# Mutating a nanobody against the nuclease YqgF

The target is the pre-16S rRNA-processing nuclease YqgF from an Armatimonadota bacterium.

Target sequence: MKTPATALAIDPGNAKCGLAVVERDGKKVRLLHGEIVNTETLRQRLEELAQDFEFDQVILGNGTTFRAVHEIVLEALPGKAIIVVDERDTSILARERYWEYHPRRGWRRLLPSSLQVPPEPVDHYVALILAERALLPD

Starting nanobody, numbered sequentially along the chain: QVQLVESGGGLVQPGGSLRLSCVASGFTVSDYTMNWFRQAPGKEREFVAGVYSGSGRTYYADSVKGRFTVSRDDAKNTVYLQMNSLKPEDTGVYYCKRTGPFESETLWGQGTQVTVSS

Predicted complex (target, then binder):
């Protein structure tokens, strides 16, 4: 999928899923919306997001809960293309992305970002990384 | 401080036109995806139209394509919904919604009533 596109990326998980609605803008992927959702409510949340955003494809990580989440996506978003993407090393990259969207302030700016663990879960930034892997050239 | 105020609703005959405004305060509209939703009495709220942050691409529900146009005026920090060829089925309260990169940034306006009746 190399054309301009809006997509929903999903970091599947047993208890929680990370979601990222993105738009590819040239060689960059822009985060339109990110959230973390309980897997038990994923179907409903996907249906709601499809009301807020027009996306033609779903990018799904190949992690441990892939099969369960894949079935939910098929039910909630029929007719959307599903692109499966490798999740290796995404946790490290997601930490770096968190700080890009949540610039450090005060004393935290005195230390490298690699020394600071984000104060909240980053599952939706994992989803953003998956989207970048799917939408950007190699 | 951060708020959305819709205006421009009213009573109009079928086939008529209205232009809704959503004036934003406390933030820059082009940084966010901005949507219009509507809710008819006894029905669930439904998506009408949207404009993406950054690119400014617009998108529409099938029921309004060709009749409604959403636009963003960055100088006035306002999102518009031009509604043409109105039908009784378009009757409802129209809400402006901001959606951002973070869940905490979702914001709804209070709505403006649109009534289409002969």
């Amino acid at each position: 999928m190399k054309t301009p596109a809006t997509a929903l990326a999903i970091d599947p998980g047993n208890a929680k899923c990370g979601l990222a609605v993105v738009e590819r803008d040239g060689k960059k992927v822009r985060l339109l919306h990110g959230e973390i959702v309980n897997t038990e409510t994923l179907r409903q949340r996907l249906e709601e997001l499809a009301q807020d955003f027009e996306f033609d494809q779903v990018i799904l990580g190949n992690g441990t809960t892939f099969r369960a989440v894949h079935e939910i996506v098929l039910e909630a978003l029929p007719g959307k293309a599903i692109i499966v993407v490798d999740e290796r090393d995404t946790s490290i990259l997601a930490r770096e992305r968190y700080w890009e969207y949540h610039p450090r302030r005060g004393w935290r700016r005195l230390l490298p970002s690699s020394l600071q663990v984000p104060p909240e879960p980053v599952d939706h930034y994992v989803a953003l990384i998956l989207a970048e892997r799917a939408l950007l050239p190699d | 401080q951060v708020q959305l105020v819709e205006s421009g609703g009213g009573l109009v005959q079928p086939g008529g036109s209205l232009r809704l405004s959503c004036v934003a305060s406390g933030f820059t509209v082009s940084d966010y995806t901005m949507n219009w939703f509507r809710q008819a009495p006894g029905k669930e709220r439904e998506f009408v139209a949207g404009v993406y942050s950054g690119s400014g691409r617009t998108y529409y529900a099938d029921s309004v394509k060709g009749r409604f146009t959403v636009s963003r005026d960055d100088a006035k920090n306002t999102v518009y919904l031009q509604m043409n060829s109105l039908k009784p089925e378009d009757t409802g309260v129209y809400y402006c919604k901001r959606t951002g990169p973070f869940e905490s940034e979702t914001l709804w306006g209070q709505g403006t009533q649109v009534t289409v009746s002969s």

All structures and outcomes here come from comparing computed models, and none is measured.

Candidate 1. True or false: the nanobody with E103→P is predicted to bind less tightly than the starting design. Prediction: false, binding is roughly equal. In the binder's CDR3 loop, E103 rests against target E35, putting two negative charges close together. Proline keeps the contact and removes the charge, so either the repulsion costs little or proline's rigidity offsets the relief. The starting sequence remains the working design.

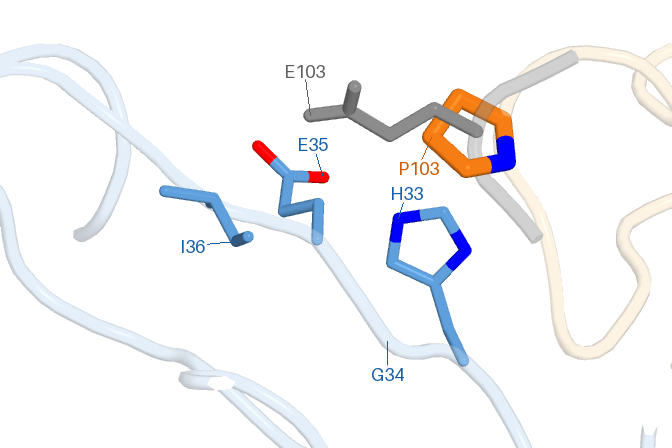
E103→P near target H33, G34, E35 and I36, with the old side chain gray, the new one orange and target residues blue. Only one of the repeated predictions is pictured each time, with dashes for its possible hydrogen bonds; only those that persist from model to model count as bonds in the text.

Candidate 2. How does G100→P affect modelled binding? Prediction: unfavourably, binding suffers. The backbone of binder G100, in CDR3, hydrogen-bonds to target H33, and the proline variant has no reliable placement. Proline lacks a backbone NH and restricts the chain's angles, either of which could disrupt that bond.

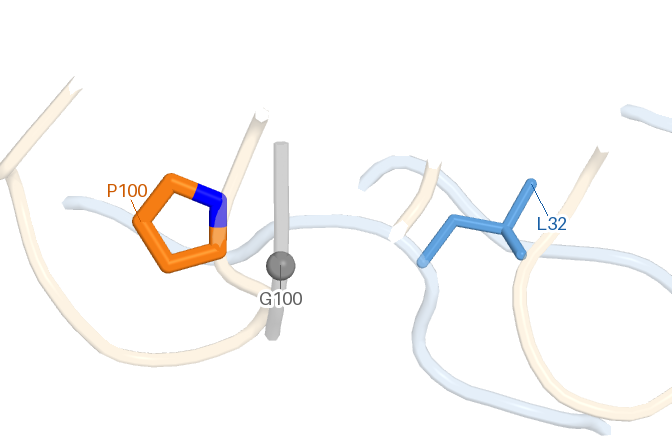
G100→P beside target L32.

Candidate 3. Is the F102→Y variant expected to be the better binder? Prediction: no, it is far worse. Binder F102, in CDR3, lies against the rings of target Y101 and H102. Tyrosine adds only a hydroxyl, yet the binding pose becomes uncertain. The site may lack room for that group, or a partner to hydrogen-bond with it.

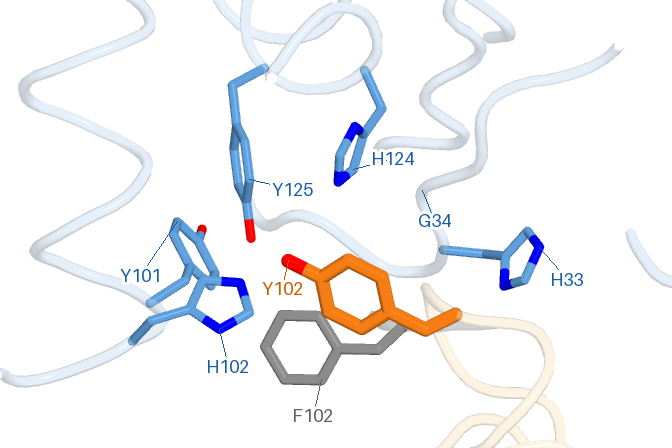
F102→Y laid onto the earlier pose, among target H33, Y101, H102 and Y125.

Candidate 4. Compared with the working design, does T99→L + F102→R + E103→A improve predicted binding? Prediction: no, it declines sharply. In CDR3, binder T99 originally touches target H33 and F53, binder F102 meets target Y101 and H102, and binder E103 meets target E35. The variant yields no dependable complex. Trading an aromatic ring for a flexible, charged arginine is a plausible cause, but the three effects cannot be separated here.

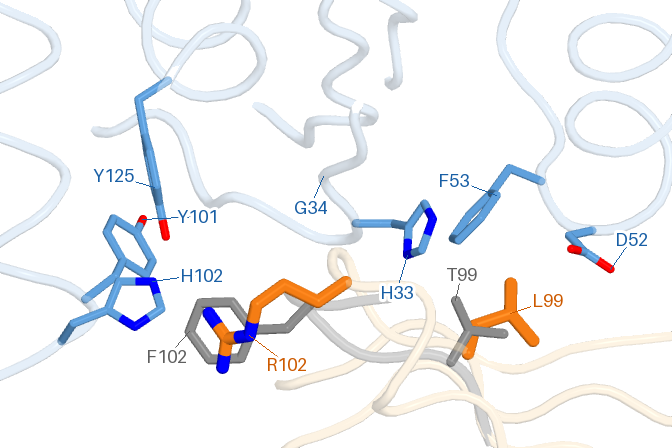
F102→R and T99→L laid onto the earlier pose, with target H33, F53, Y101 and H102.

Candidate 5. True or false: Y52→K + Y59→K + P101→K weakens modelled binding. Prediction: true, and by a large margin. The binder's two CDR2 tyrosines together cover target T6, L32, F53 and E54 and hydrogen-bond to the target backbone. Binder P101, in CDR3, sits on target L31. With the lysines, no pose is trustworthy, perhaps because charged, flexible chains replace these rings poorly.

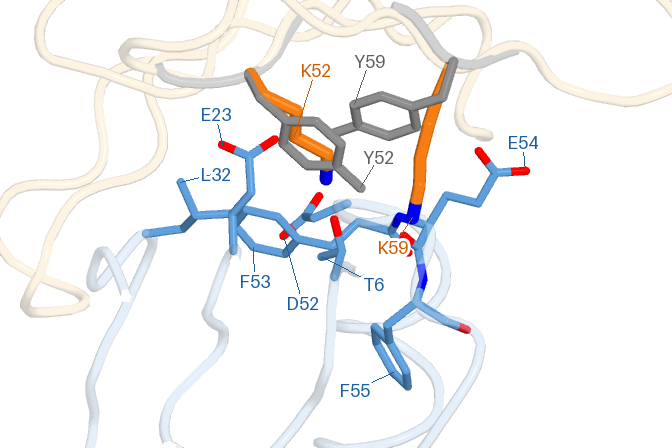
Y52→K and Y59→K laid onto the earlier pose, with target T6, L32, D52, F53 and E54.

Candidate 6. What is the expected effect of T33→P + E103→P + T106→D on binding? Prediction: strongly unfavourable. Binder T33, in CDR1, touches target F53. In CDR3, binder E103 touches target E35, while binder T106 has no lasting contact. The variant cannot be placed with confidence. Since E103→P alone is neutral, suspicion falls on the other two mutations or on the combination.

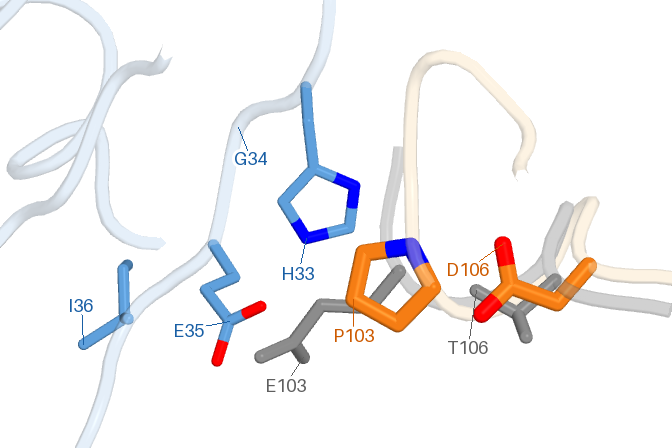
E103→P and T106→D, with target H33, G34, E35 and I36.

Candidate 7. Is T33→P alone predicted to make a better binder? Prediction: no, a far worse one. Replacing the CDR1 threonine that rests on target F53 is enough to leave the pose unresolved, and could account for candidate 6. Proline may distort the backbone leading to binder N35, which hydrogen-bonds to the backbone of target D52.

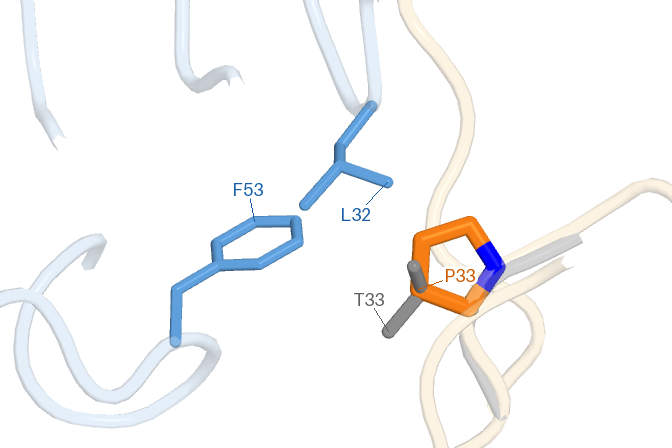
T33→P laid onto the earlier pose, beside target L32 and F53.

Candidate 8. Relative to the working design, does S55→R + E103→P + E105→D improve computed binding? Prediction: yes, binding improves. In CDR2, binder S55 hydrogen-bonds to target E23, whereas the longer, positive arginine forms a salt bridge with target D25. Binder S53 also gains a backbone hydrogen bond to target R30. Binder P103 still touches target E35, and binder position 105 has no persistent contact before or after. The arginine is the likeliest contributor, although it is not tested alone. All three mutations enter the working design.

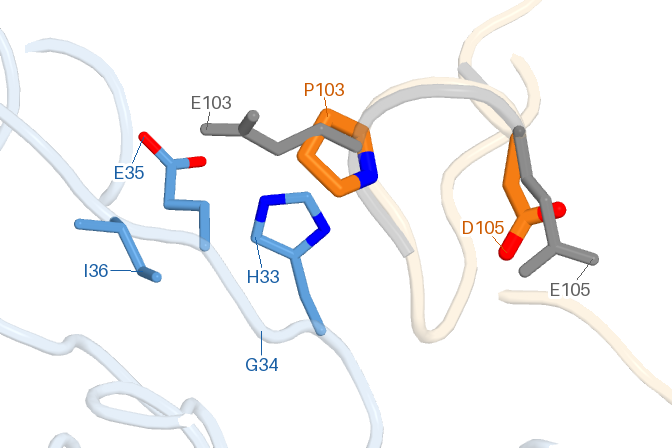
E103→P and E105→D, with target H33, G34, E35 and I36.

Candidate 9. True or false: N35→H + T99→L + P101→N is expected to bind less tightly than the new working design. Prediction: true, much less tightly. Binder N35, in CDR1, bonds to the backbone of target D52. In CDR3, binder T99 touches target H33 and F53, and binder P101 touches target L31 while pairing backbones with target G34. No reliable complex emerges. A bulkier histidine or the loss of the proline ring could be responsible, but neither is isolated.

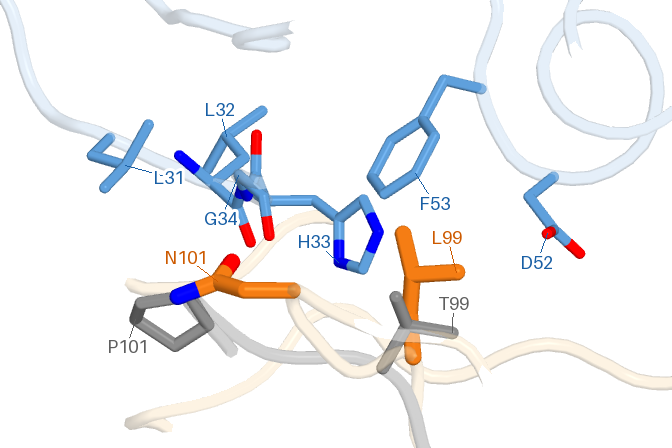
P101→N and T99→L laid onto the earlier pose, with target L31, H33, G34, D52 and F53.

Candidate 10. How does R57→L change predicted binding? Prediction: binding suffers greatly. Binder R57, in CDR2, touches target P4, hydrogen-bonds to target T6 and forms a salt bridge with target E23. A leucine side chain can make neither polar interaction, which probably explains why the variant finds no convincing pose.

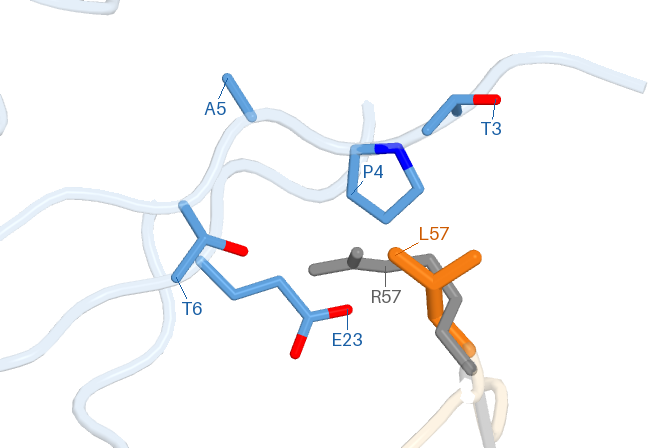
R57→L near target P4, A5, T6 and E23.

Candidate 11. Is the T99→L variant predicted to be the better binder? Prediction: yes, it is better. This CDR3 threonine touches target H33 and F53, whereas leucine lies against target D52 and F53. The larger nonpolar side chain plausibly fits more fully against the phenyl ring. T99→L joins the working design. It also appears in candidates 4 and 9, so a losing combination can hide a useful mutation.

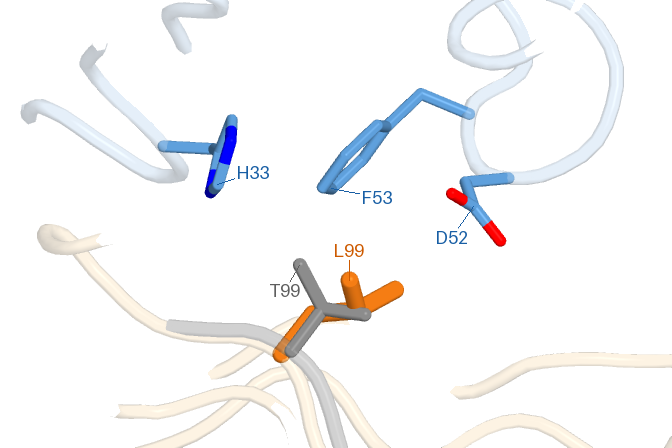
T99→L beside target H33, D52 and F53.

Candidate 12. Against this updated working design, does P101→D improve modelled binding? Prediction: no, it falls steeply. Binder P101 rests on target L31 and makes a backbone-to-backbone hydrogen bond with target G34. With aspartate, the placement is uncertain. A negative charge probably suits the neighbouring leucine poorly, and CDR3 may also lose the shape that proline imposes.

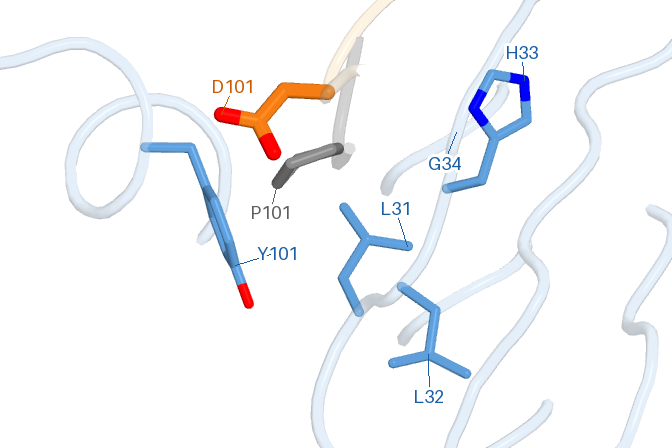
P101→D laid onto the earlier pose, with target L31, L32, H33, G34 and Y101.

Candidate 13. True or false: Y52→F lowers predicted affinity. Prediction: true, and the drop is large. Binder Y52, in CDR2, lies on target L32 and F53 and hydrogen-bonds to the backbone of target E54. With phenylalanine the pose shifts: the ring meets target G34 and E35 instead, and binder R57 loses its hydrogen bond to target T6. Only a hydroxyl is removed, which suggests that this group helps hold the binder in position.

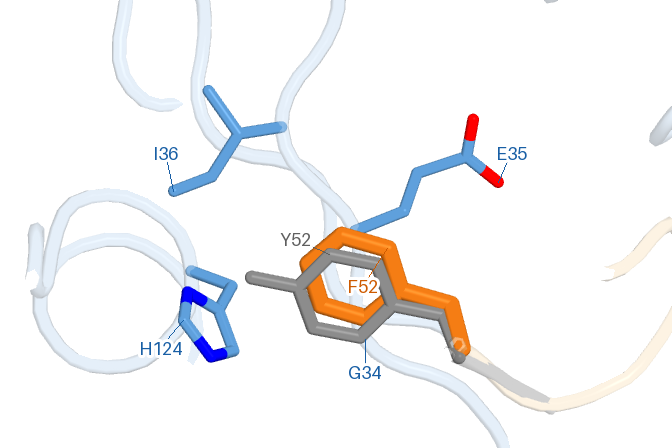
Y52→F with the old binder laid onto the new pose, near target G34, E35, I36 and H124.

Candidate 14. What does Y59→L do to computed binding? Prediction: the effect is very unfavourable. Binder Y59, in CDR2, covers target D52, F53 and E54 and hydrogen-bonds to the backbone of that aspartate. Leucine keeps contact only with target F53 and E54. Binder S53 also loses a hydrogen bond to target R30, and binder R57 loses its salt bridge with target E23. The tyrosine therefore seems to support the seating of the whole loop.

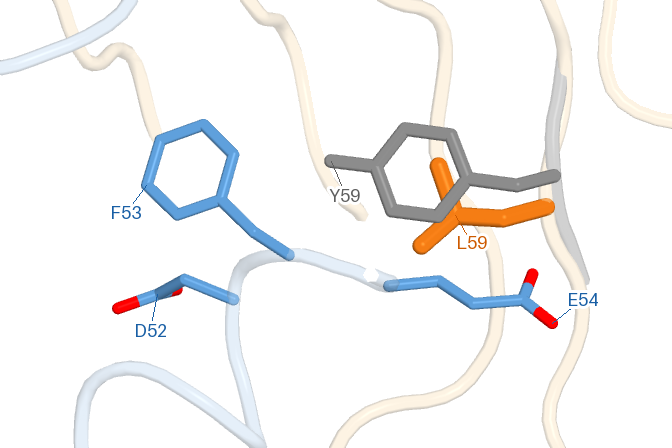
Y59→L beside target D52, F53 and E54.

Candidate 15. Is P101→I expected to give the better binder? Prediction: no, a worse one. Isoleucine keeps both the CDR3 contact with target L31 and the backbone bond to target G34. Nearby, binder P103 gains contact with target H33, but binder F102 loses contact with target Y101. A nonpolar residue appears less damaging here than aspartate, though proline may be better at positioning the neighbouring phenylalanine.

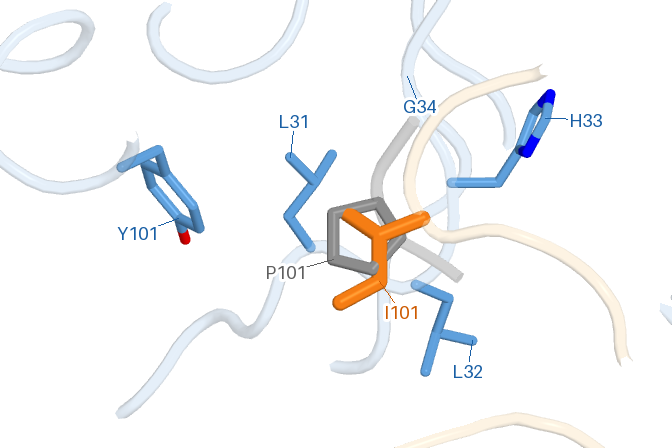
P101→I among target L31, L32, H33, G34 and Y101.

Candidate 16. Compared with the working design, does Y52→W + G100→K + F102→G strengthen predicted binding? Prediction: no, binding is far weaker. The variant has no credible pose. Tryptophan lacks the hydroxyl that binder Y52 offers to the backbone of target E54, lysine adds bulk where binder G100 bonds to target H33, and glycine removes the ring that meets target Y101 and H102. Any of these could contribute.

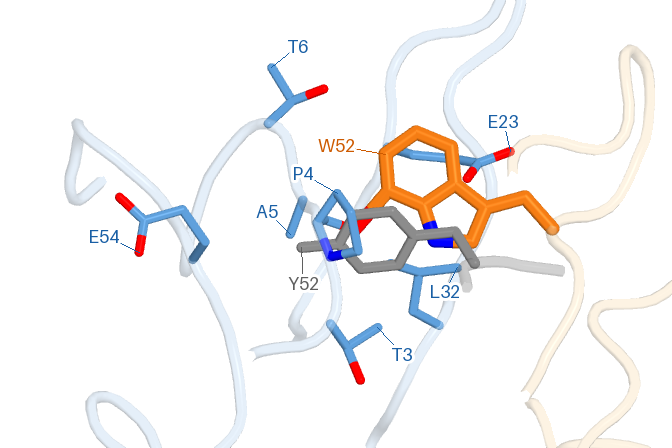
Y52→W near target T6, E23, L32 and E54.

Candidate 17. True or false: the K97→V variant is modelled as binding less tightly. Prediction: true, far less tightly. Binder K97, at the base of CDR3, forms a salt bridge with target D52. Valine is short and uncharged, and the resulting complex is uncertain. The charge pair is probably an important anchor, although an effect on the loop's shape is also possible.

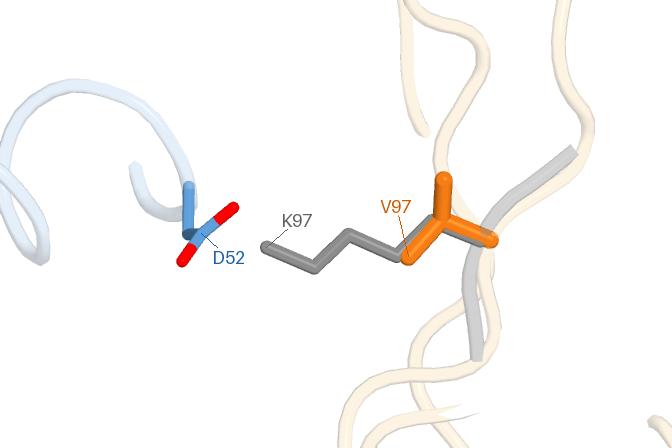
K97→V laid onto the earlier pose, beside target D52.

Candidate 18. How does Y52→H + R55→N + G100→S affect expected binding? Prediction: binding suffers severely. In the working design, binder Y52 engages target L32, F53 and E54, binder R55 pairs with target D25, and binder G100 bonds to target H33. The variant cannot be positioned reliably. Losing the tyrosine hydroxyl fits the result of candidate 13, but the lost positive charge and reduced backbone freedom may matter too.

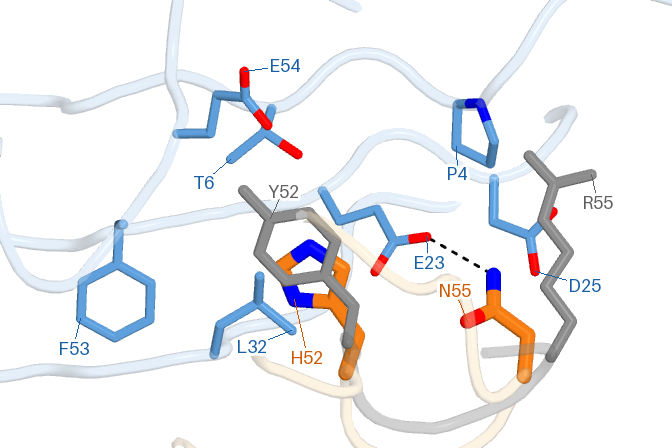
Y52→H and R55→N, with target E23, D25, L32, F53 and E54.

The best design overall is candidate 11, which carries S55→R + T99→L + E103→P + E105→D. It is predicted to bind far better than the starting nanobody, with moderate confidence in the modelled interface.

Final sequence: QVQLVESGGGLVQPGGSLRLSCVASGFTVSDYTMNWFRQAPGKEREFVAGVYSGRGRTYYADSVKGRFTVSRDDAKNTVYLQMNSLKPEDTGVYYCKRLGPFPSDTLWGQGTQVTVSS

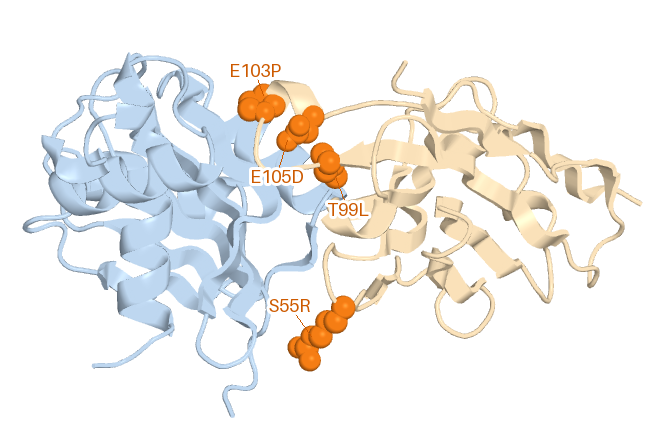
The whole final complex, with the target pale blue, the binder pale orange and the side chains that differ from the start as orange spheres.

The predictions favour a binder that surrounds target D52, F53 and E54 with both packing and polar bonds. Binder positions 52 and 59 do best as tyrosines, whose rings cover the surface while their hydroxyls can reach the target backbone. Leucine is preferred to threonine at binder position 99, beside target F53. Long, positive side chains suit the acidic residues: binder K97 pairs with target D52, binder R57 with target E23, and binder R55 with target D25, although the benefit of that last pair is inferred from a combined change.

Along target L31 to G34 and the nearby target Y101 and H102, the predictions favour keeping binder G100, P101 and F102, which supply backbone hydrogen bonds and ring contacts. Binder positions 103 and 105 appear more tolerant. The changes to avoid are proline at binder position 33 or 100, aspartate or isoleucine at 101, an added hydroxyl at 102, loss of the tyrosine at 52 or 59, and nonpolar replacements for the charges at 57 and 97.